The target is a DUF1871 family protein from Caulobacter.

Target sequence: MNVDRKAALRRIDEIRRVLLADWDPLSVGSNPKLSDEYDFCLGKVLKAIDTGEAGRVVDLLVEMEDYLGVGPTNRESLAPVARRLLELPRT

Starting nanobody sequence: QVQLVETGGGLVQAGGSLRLSCAASGNIDSIRIMGWFRQAPGKQRELVAAIIRSGRAQYADSVKGRFTISRDNTKGSVYLQMNSLKPEDTAVYYCAADELYLGIDDADYWGRGTQVTVSS

Structure prediction before any mutation:
Amino acid sequence: MNVDRKAALRRIDEIRRVLLADWDPLSVGSNPKLSDEYDFCLGKVLKAIDTGEAGRVVDLLVEMEDYLGVGPTNRESLAPVARRLLELPRT
Amino acid sequence: QVQLVETGGGLVQAGGSLRLSCAASGNIDSIRIMGWFRQAPGKQRELVAAIIRSGRAQYADSVKGRFTISRDNTKGSVYLQMNSLKPEDTAVYYCAADELYLGIDDADYWGRGTQVTVSS
Repeated sequence: MNVDRKAALRRIDEIRRVLLADWDPLSVGSNPKLSDEYDFCLGKVLKAIDTGEAGRVVDLLVEMEDYLGVGPTNRESLAPVARRLLELPRT
Repeated sequence: QVQLVETGGGLVQAGGSLRLSCAASGNIDSIRIMGWFRQAPGKQRELVAAIIRSGRAQYADSVKGRFTISRDNTKGSVYLQMNSLKPEDTAVYYCAADELYLGIDDADYWGRGTQVTVSS
């Protein structure tokens, strides 16, 4: 696996961790058998954080909550999650 | 790298059933999402079903209740049980796998496809 691919996998793992710990609208973060419940979201989240725009990340989280059948969550309560995601290392 | 090989396609009468299989080989431990797409002549390729390692699945509306996706994480295989087949299900069915989690629509790996033909 080349360096770029290893970095991408680490980013995806970090995104998953943040979603499970800080977002987790399905309350599955404490169950290791369900740690991949948000995996359908990961690629979209990666693309959103690469824009650098917190508003775009919040928009995506709202969209994902709709997909999961939860929410809508107040956008202000999602801002800290978006900030945490944007703070993740790109490498 | 990962290689995907589909099997199980064929000719079947409307109302019948087929089971598609997809075997993954190579570095399969890092595959997170697997799925099936289909493309009929003159139409765009469309998602049929996708499944994550824990078993959460999603389906196109046109196949819900008739098709079931499943996977064997140990073998790196994914299956599509297709029941109550209709002529509209006629297509080439492609196995897809996503290693980097860019979303199932941008899957990293694709098979060559297997023909499913449903006669009326």

Every structure and binding outcome described here is a computational prediction, not a measurement.

## Design 1

R32G/Q58K/E99L produces tighter predicted binding than the starting nanobody and becomes the reference. Gly32 removes a positive charge from beside target Arg16, presumably relieving repulsion. Lys58 still packs against target Phe40 but trades the glutamine's hydrogen bond to target Tyr67 for packing. Leu99 gives up a salt bridge to target Arg5 and only grazes Arg5 and Leu9. This comparison cannot assign the gain to any one substitution.

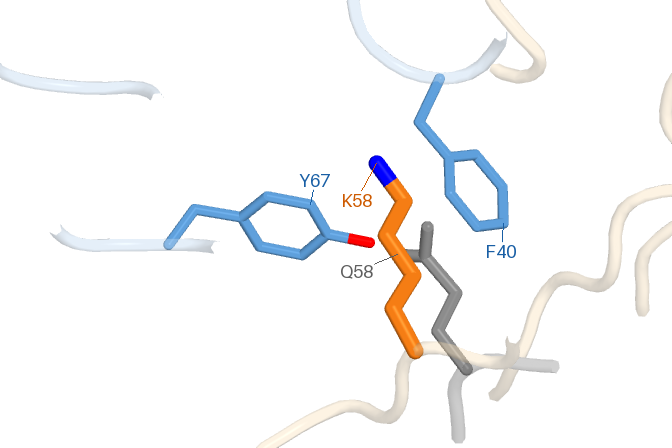
Q58K with target Phe40 and Tyr67, showing the old side chain in gray, the new one in orange and target residues in blue. Dashes in these pictures mark polar contacts in a single prediction; the discussion ignores those that don't recur across predictions.

## Design 2

As far as predicted binding goes, I52T is detrimental and is not kept. Binder Ile52, in CDR2, lies against target Asp36, Glu37 and Phe40. Threonine keeps the Phe40 contact and hydrogen-bonds to Asp36, but this apparently does not repay the lost packing.

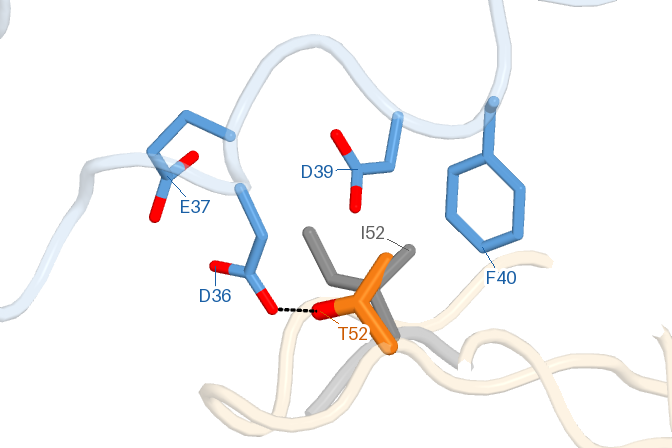
I52T with target Asp36, Glu37, Asp39 and Phe40.

## Design 3

Applied to the reference, S54Y is predicted to be strongly detrimental and is discarded. Binder Ser54 hydrogen-bonds to target Asp36 and Glu37, including a backbone bond to Asp36. The variant cannot be placed reliably on the target, perhaps because this polar site lacks room for an aromatic ring.

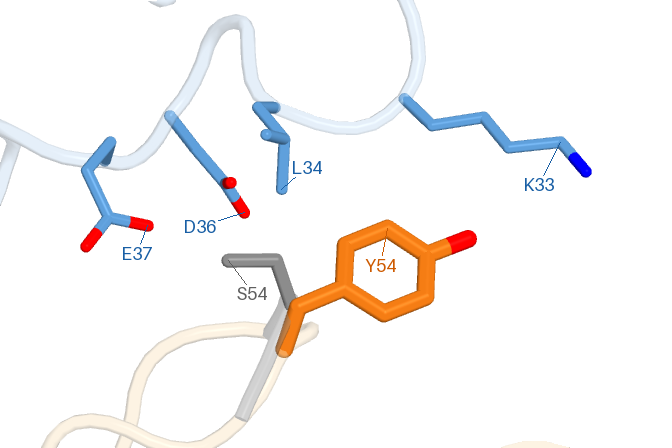
S54Y with target Lys33, Leu34, Asp36 and Glu37.

## Design 4

Predicted binding improves greatly after L99T, and this design becomes the reference. In CDR3, Leu99 only brushes target Arg5 and Leu9, whereas Thr99 hydrogen-bonds to Arg5. A small hydroxyl-bearing side chain probably suits the arginine's polar end better than a hydrocarbon does. The gain comes even though binder Leu100 stops packing against target Leu9.

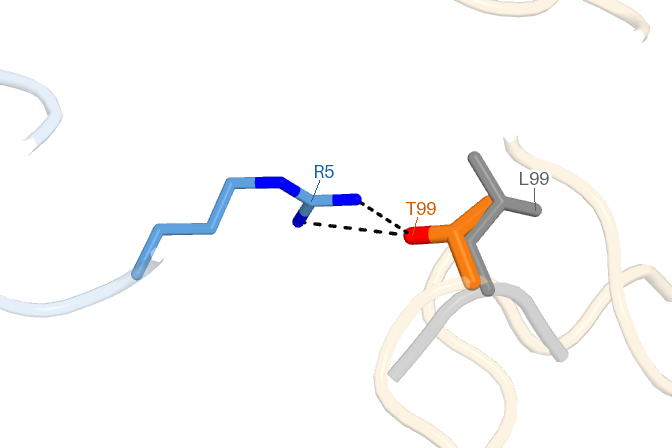
L99T with target Arg5.

## Design 5

The takeaway for R53K/S54N/L100V is that modelled binding deteriorates, so the reference stands. Lys53 preserves the backbone hydrogen bond to target Asp36, and Asn54 keeps the serine's bonds while also reaching target Leu34 and Glu37. Val100, however, replaces packing against target Arg5 with glancing contacts. That loss may outweigh the additions, although the effects are not separated.

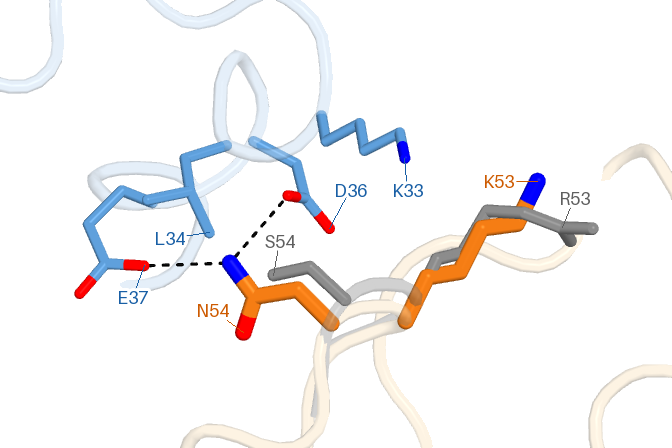
R53K/S54N with target Lys33, Leu34, Asp36 and Glu37.

## Design 6

I52S/T99E/L102G produces much weaker predicted binding and is dropped. In the reference, Ile52 packs against target Asp36, Glu37 and Phe40, Thr99 bonds to target Arg5, and Leu102 skims target Gly43 and Leu46. No dependable complex emerges, so the new contacts are unknown. Shrinking position 52 plausibly contributes, as with I52T.

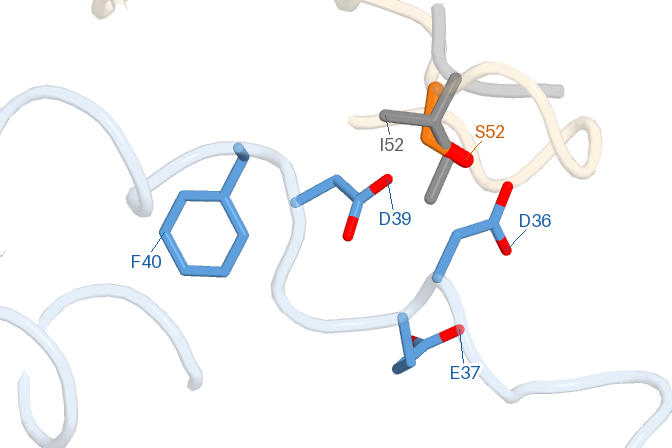
I52S with target Asp36, Glu37, Asp39 and Phe40.

## Design 7

For computed binding, A50F/I52Y/K58Y is highly detrimental, leaving the reference unchanged. Binder Ala50, Ile52 and Lys58 all rest against target Phe40. Introducing aromatic rings at all three may overcrowd that residue, but the variant's placement is too uncertain to show this.

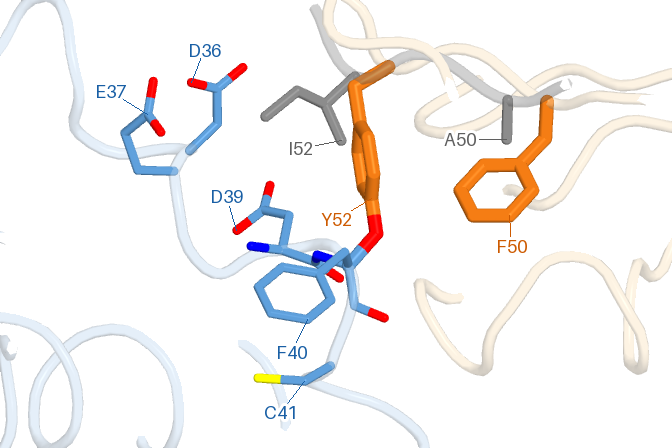
A50F/I52Y with target Asp36, Glu37, Asp39, Phe40 and Cys41.

## Design 8

Applied to the reference, K58Q is predicted to be neutral, and Lys58 stays. The restored glutamine packs against target Phe40, as lysine does, and hydrogen-bonds to target Tyr67 instead of packing against it. This suggests that the gain in design 1 comes from position 32, position 99 or both.

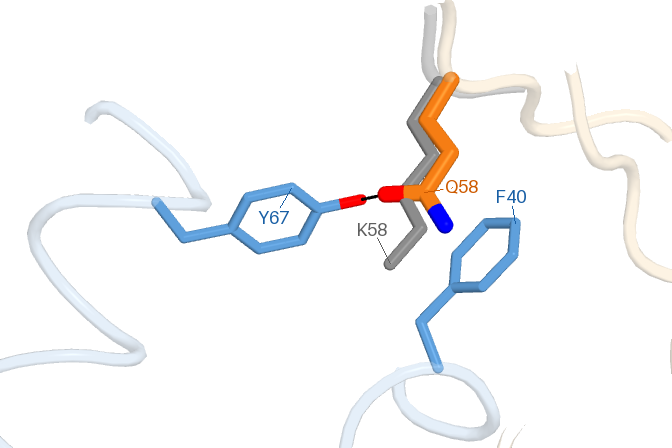
K58Q with target Phe40 and Tyr67.

## Design 9

Modelled binding deteriorates sharply after Y101Q, which is not adopted. Binder Tyr101, in CDR3, packs against target Leu9, Ile12, Asp39 and Leu42, and its backbone hydrogen-bonds to that of Gly43. Glutamine keeps Leu9 and Ile12 and bonds to target Arg16, but loses the rest. Although binder Leu102 now also reaches Ile12, the new contacts seem a poor replacement for the ring's broad surface and the backbone bond.

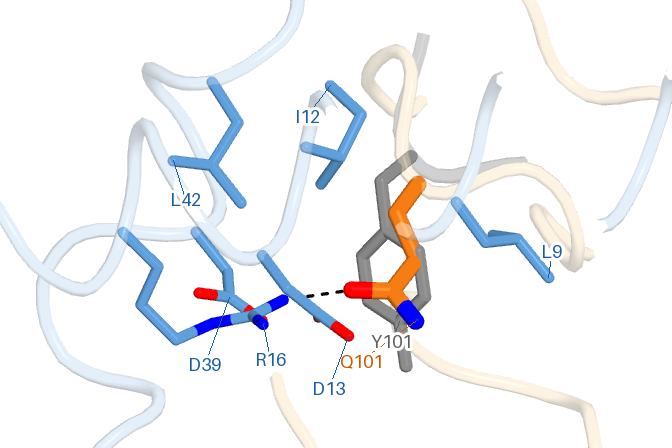
Y101Q with target Leu9, Ile12, Asp13, Arg16, Asp39 and Leu42.

## Design 10

The result for I52T/T99V/L102G is a large decline in predicted binding, so the reference holds. Thr52 again exchanges packing for a hydrogen bond to target Asp36. Val99, similar to threonine in shape but without its hydroxyl, loses the bond to target Arg5, and the salt bridge from binder Asp108 to Arg5 also disappears. Gly102, like the leucine, makes only marginal contact. Disengagement from Arg5 probably compounds the cost of I52T.

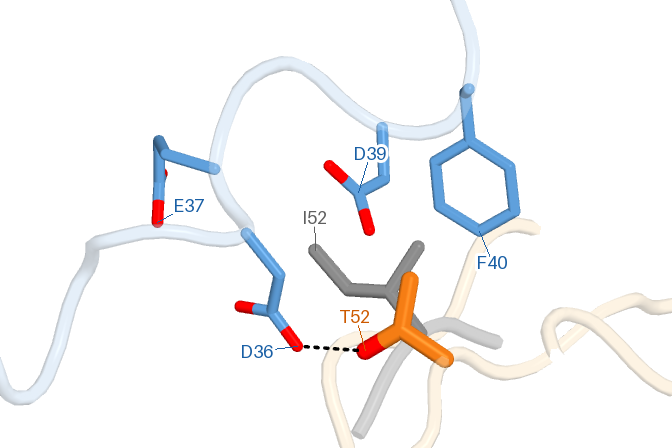
I52T with target Asp36, Glu37, Asp39 and Phe40.

## Design 11

L102D produces weaker computed binding and is set aside. Binder Leu102 lightly contacts target Gly43 and Leu46, while aspartate lightly contacts Gly43 and Lys47 without forming a salt bridge. These faint contacts do not explain the decline.

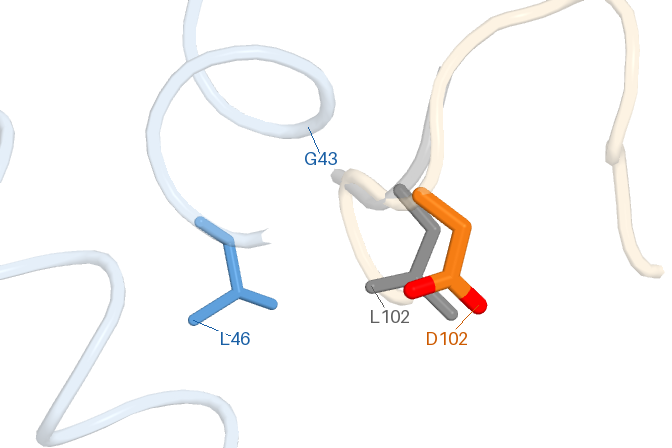
L102D with target Gly43 and Leu46.

## Design 12

In terms of expected binding, I52F/Y101W/L102M is strongly detrimental and is not retained. Phe52 packs only against target Asp36, losing Glu37 and Phe40. Trp101 loses target Leu9 but adds a backbone bond to Leu42, and Met102 settles against target Gly43, Lys44 and Lys47.

The binder also shifts: its Ala50 leaves target Phe40, and its Arg53 and Ser54 lose their backbone bonds to target Asp36. Displacement of CDR2 appears to cost more than the new contacts return, even with a salt bridge from binder Arg56 to Asp36.

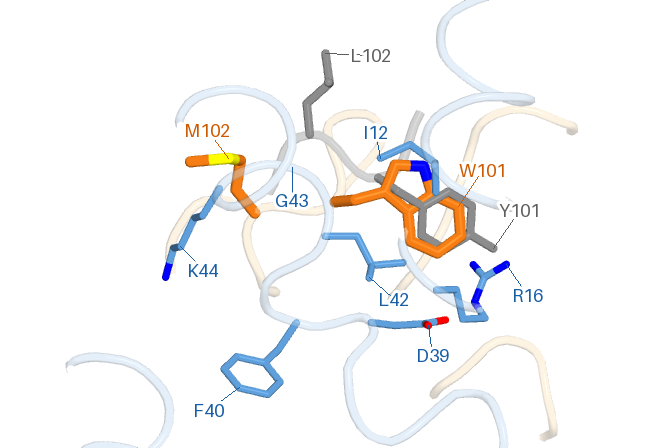
Y101W/L102M with target Ile12, Arg16, Asp39, Phe40, Leu42, Gly43 and Lys44.

## Design 13

Applied to the reference, I33W/R53L/L100S is predicted to be very detrimental and is rejected. Binder Ile33, in CDR1, packs against target Phe40, while binder Arg53 and Leu100 engage target Asp36 and Arg5, respectively. The variant has no well-defined binding mode. Crowding at Phe40 and lost packing at Arg5 are possible causes.

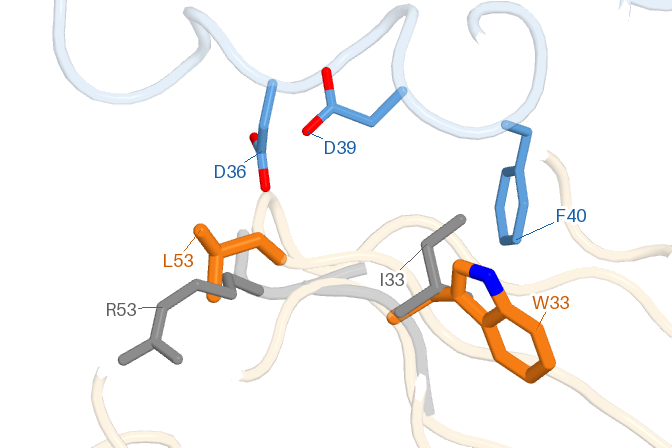
I33W/R53L laid onto the reference pose, with target Asp36, Asp39 and Phe40.

## Design 14

Predicted binding deteriorates severely after I33R/I52Y/S54N, and the reference remains. Both binder isoleucines offer compact nonpolar surfaces to target Phe40, which a charged arginine and a bulky tyrosine may fail to match. Asn54 can preserve the serine's bonds to target Asp36, as design 5 shows, but here the complex is too uncertain to assign contacts.

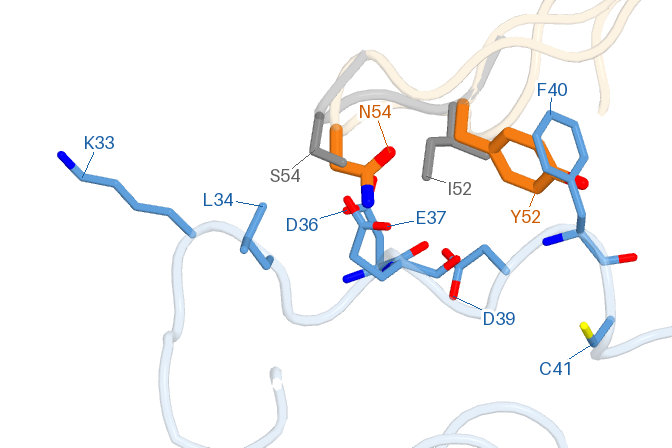
I52Y/S54N laid onto the reference pose, with target Lys33, Leu34, Asp36, Glu37, Asp39, Phe40 and Cys41.

## Design 15

The takeaway for I52S/L100F/L102G is that computed binding falls steeply, so it is not carried forward. The substitutions shorten the side chain facing target Asp36, Glu37 and Phe40, enlarge the one against target Arg5, and remove the one near target Leu46. No reliable complex results. Design 6 shares I52S/L102G and fares similarly, which casts suspicion on that pair.

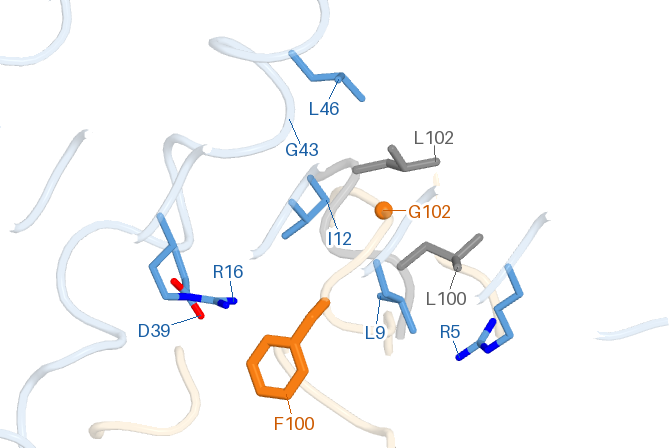
L100F/L102G laid onto the reference pose, with target Arg5, Leu9, Ile12, Arg16, Asp39, Gly43 and Leu46.

## Design 16

R56H produces weaker predicted binding and is not kept. Binder Arg56, in CDR2, forms a salt bridge with target Glu37 and lies against Phe40. The shorter, mostly uncharged histidine offers only a hydrogen bond to Glu37, suggesting that charge, reach or both matter here.

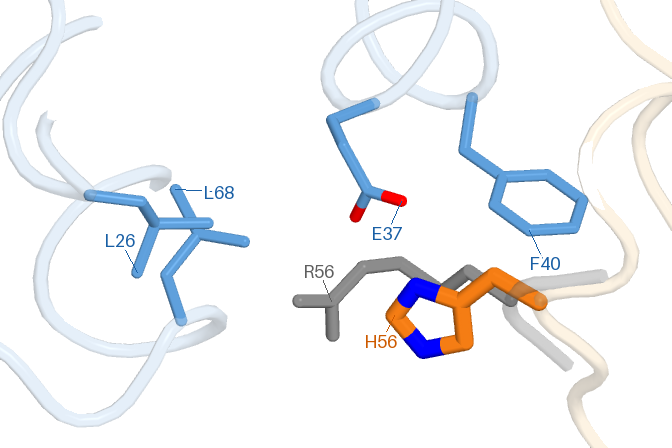
R56H with target Leu26, Glu37, Phe40 and Leu68.

## Final design and target preferences

The best overall is design 4, which carries R32G/Q58K/E99T relative to the start. It is predicted to bind far better than the starting nanobody, with moderate confidence in the modelled interface.

Final sequence: QVQLVETGGGLVQAGGSLRLSCAASGNIDSIGIMGWFRQAPGKQRELVAAIIRSGRAKYADSVKGRFTISRDNTKGSVYLQMNSLKPEDTAVYYCAADTLYLGIDDADYWGRGTQVTVSS

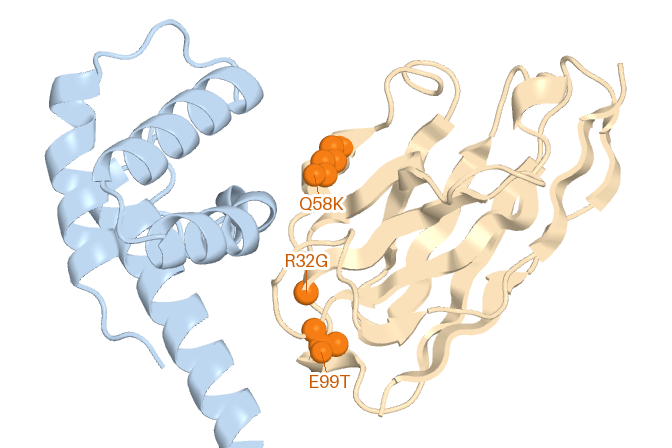
The final complex, with the target in pale blue, the binder in pale orange and the side chains that differ from the start as orange spheres.

The predictions favor a binder that surrounds target Phe40 with compact nonpolar side chains at Ile33, Ala50 and Ile52, supported by lysine or glutamine at position 58. Target Asp36 and Glu37 are well served by backbone bonds from binder positions 53 and 54, a small polar Ser54 and a long, positive Arg56. In CDR3, they favor Tyr101 across target Leu9, Ile12 and Leu42, and the hydroxyl of Thr99 at target Arg5. Binder Leu100 and Asp108 also engage Arg5, and binder Asp106 pairs with target Lys47.

The predictions disfavor threonine at binder position 52, tyrosine at 54, histidine at 56, glutamine at 101 and aspartate at 102. Less directly, combined substitutions argue against bulky rings around target Phe40 and a positive charge at binder position 32, beside target Arg16.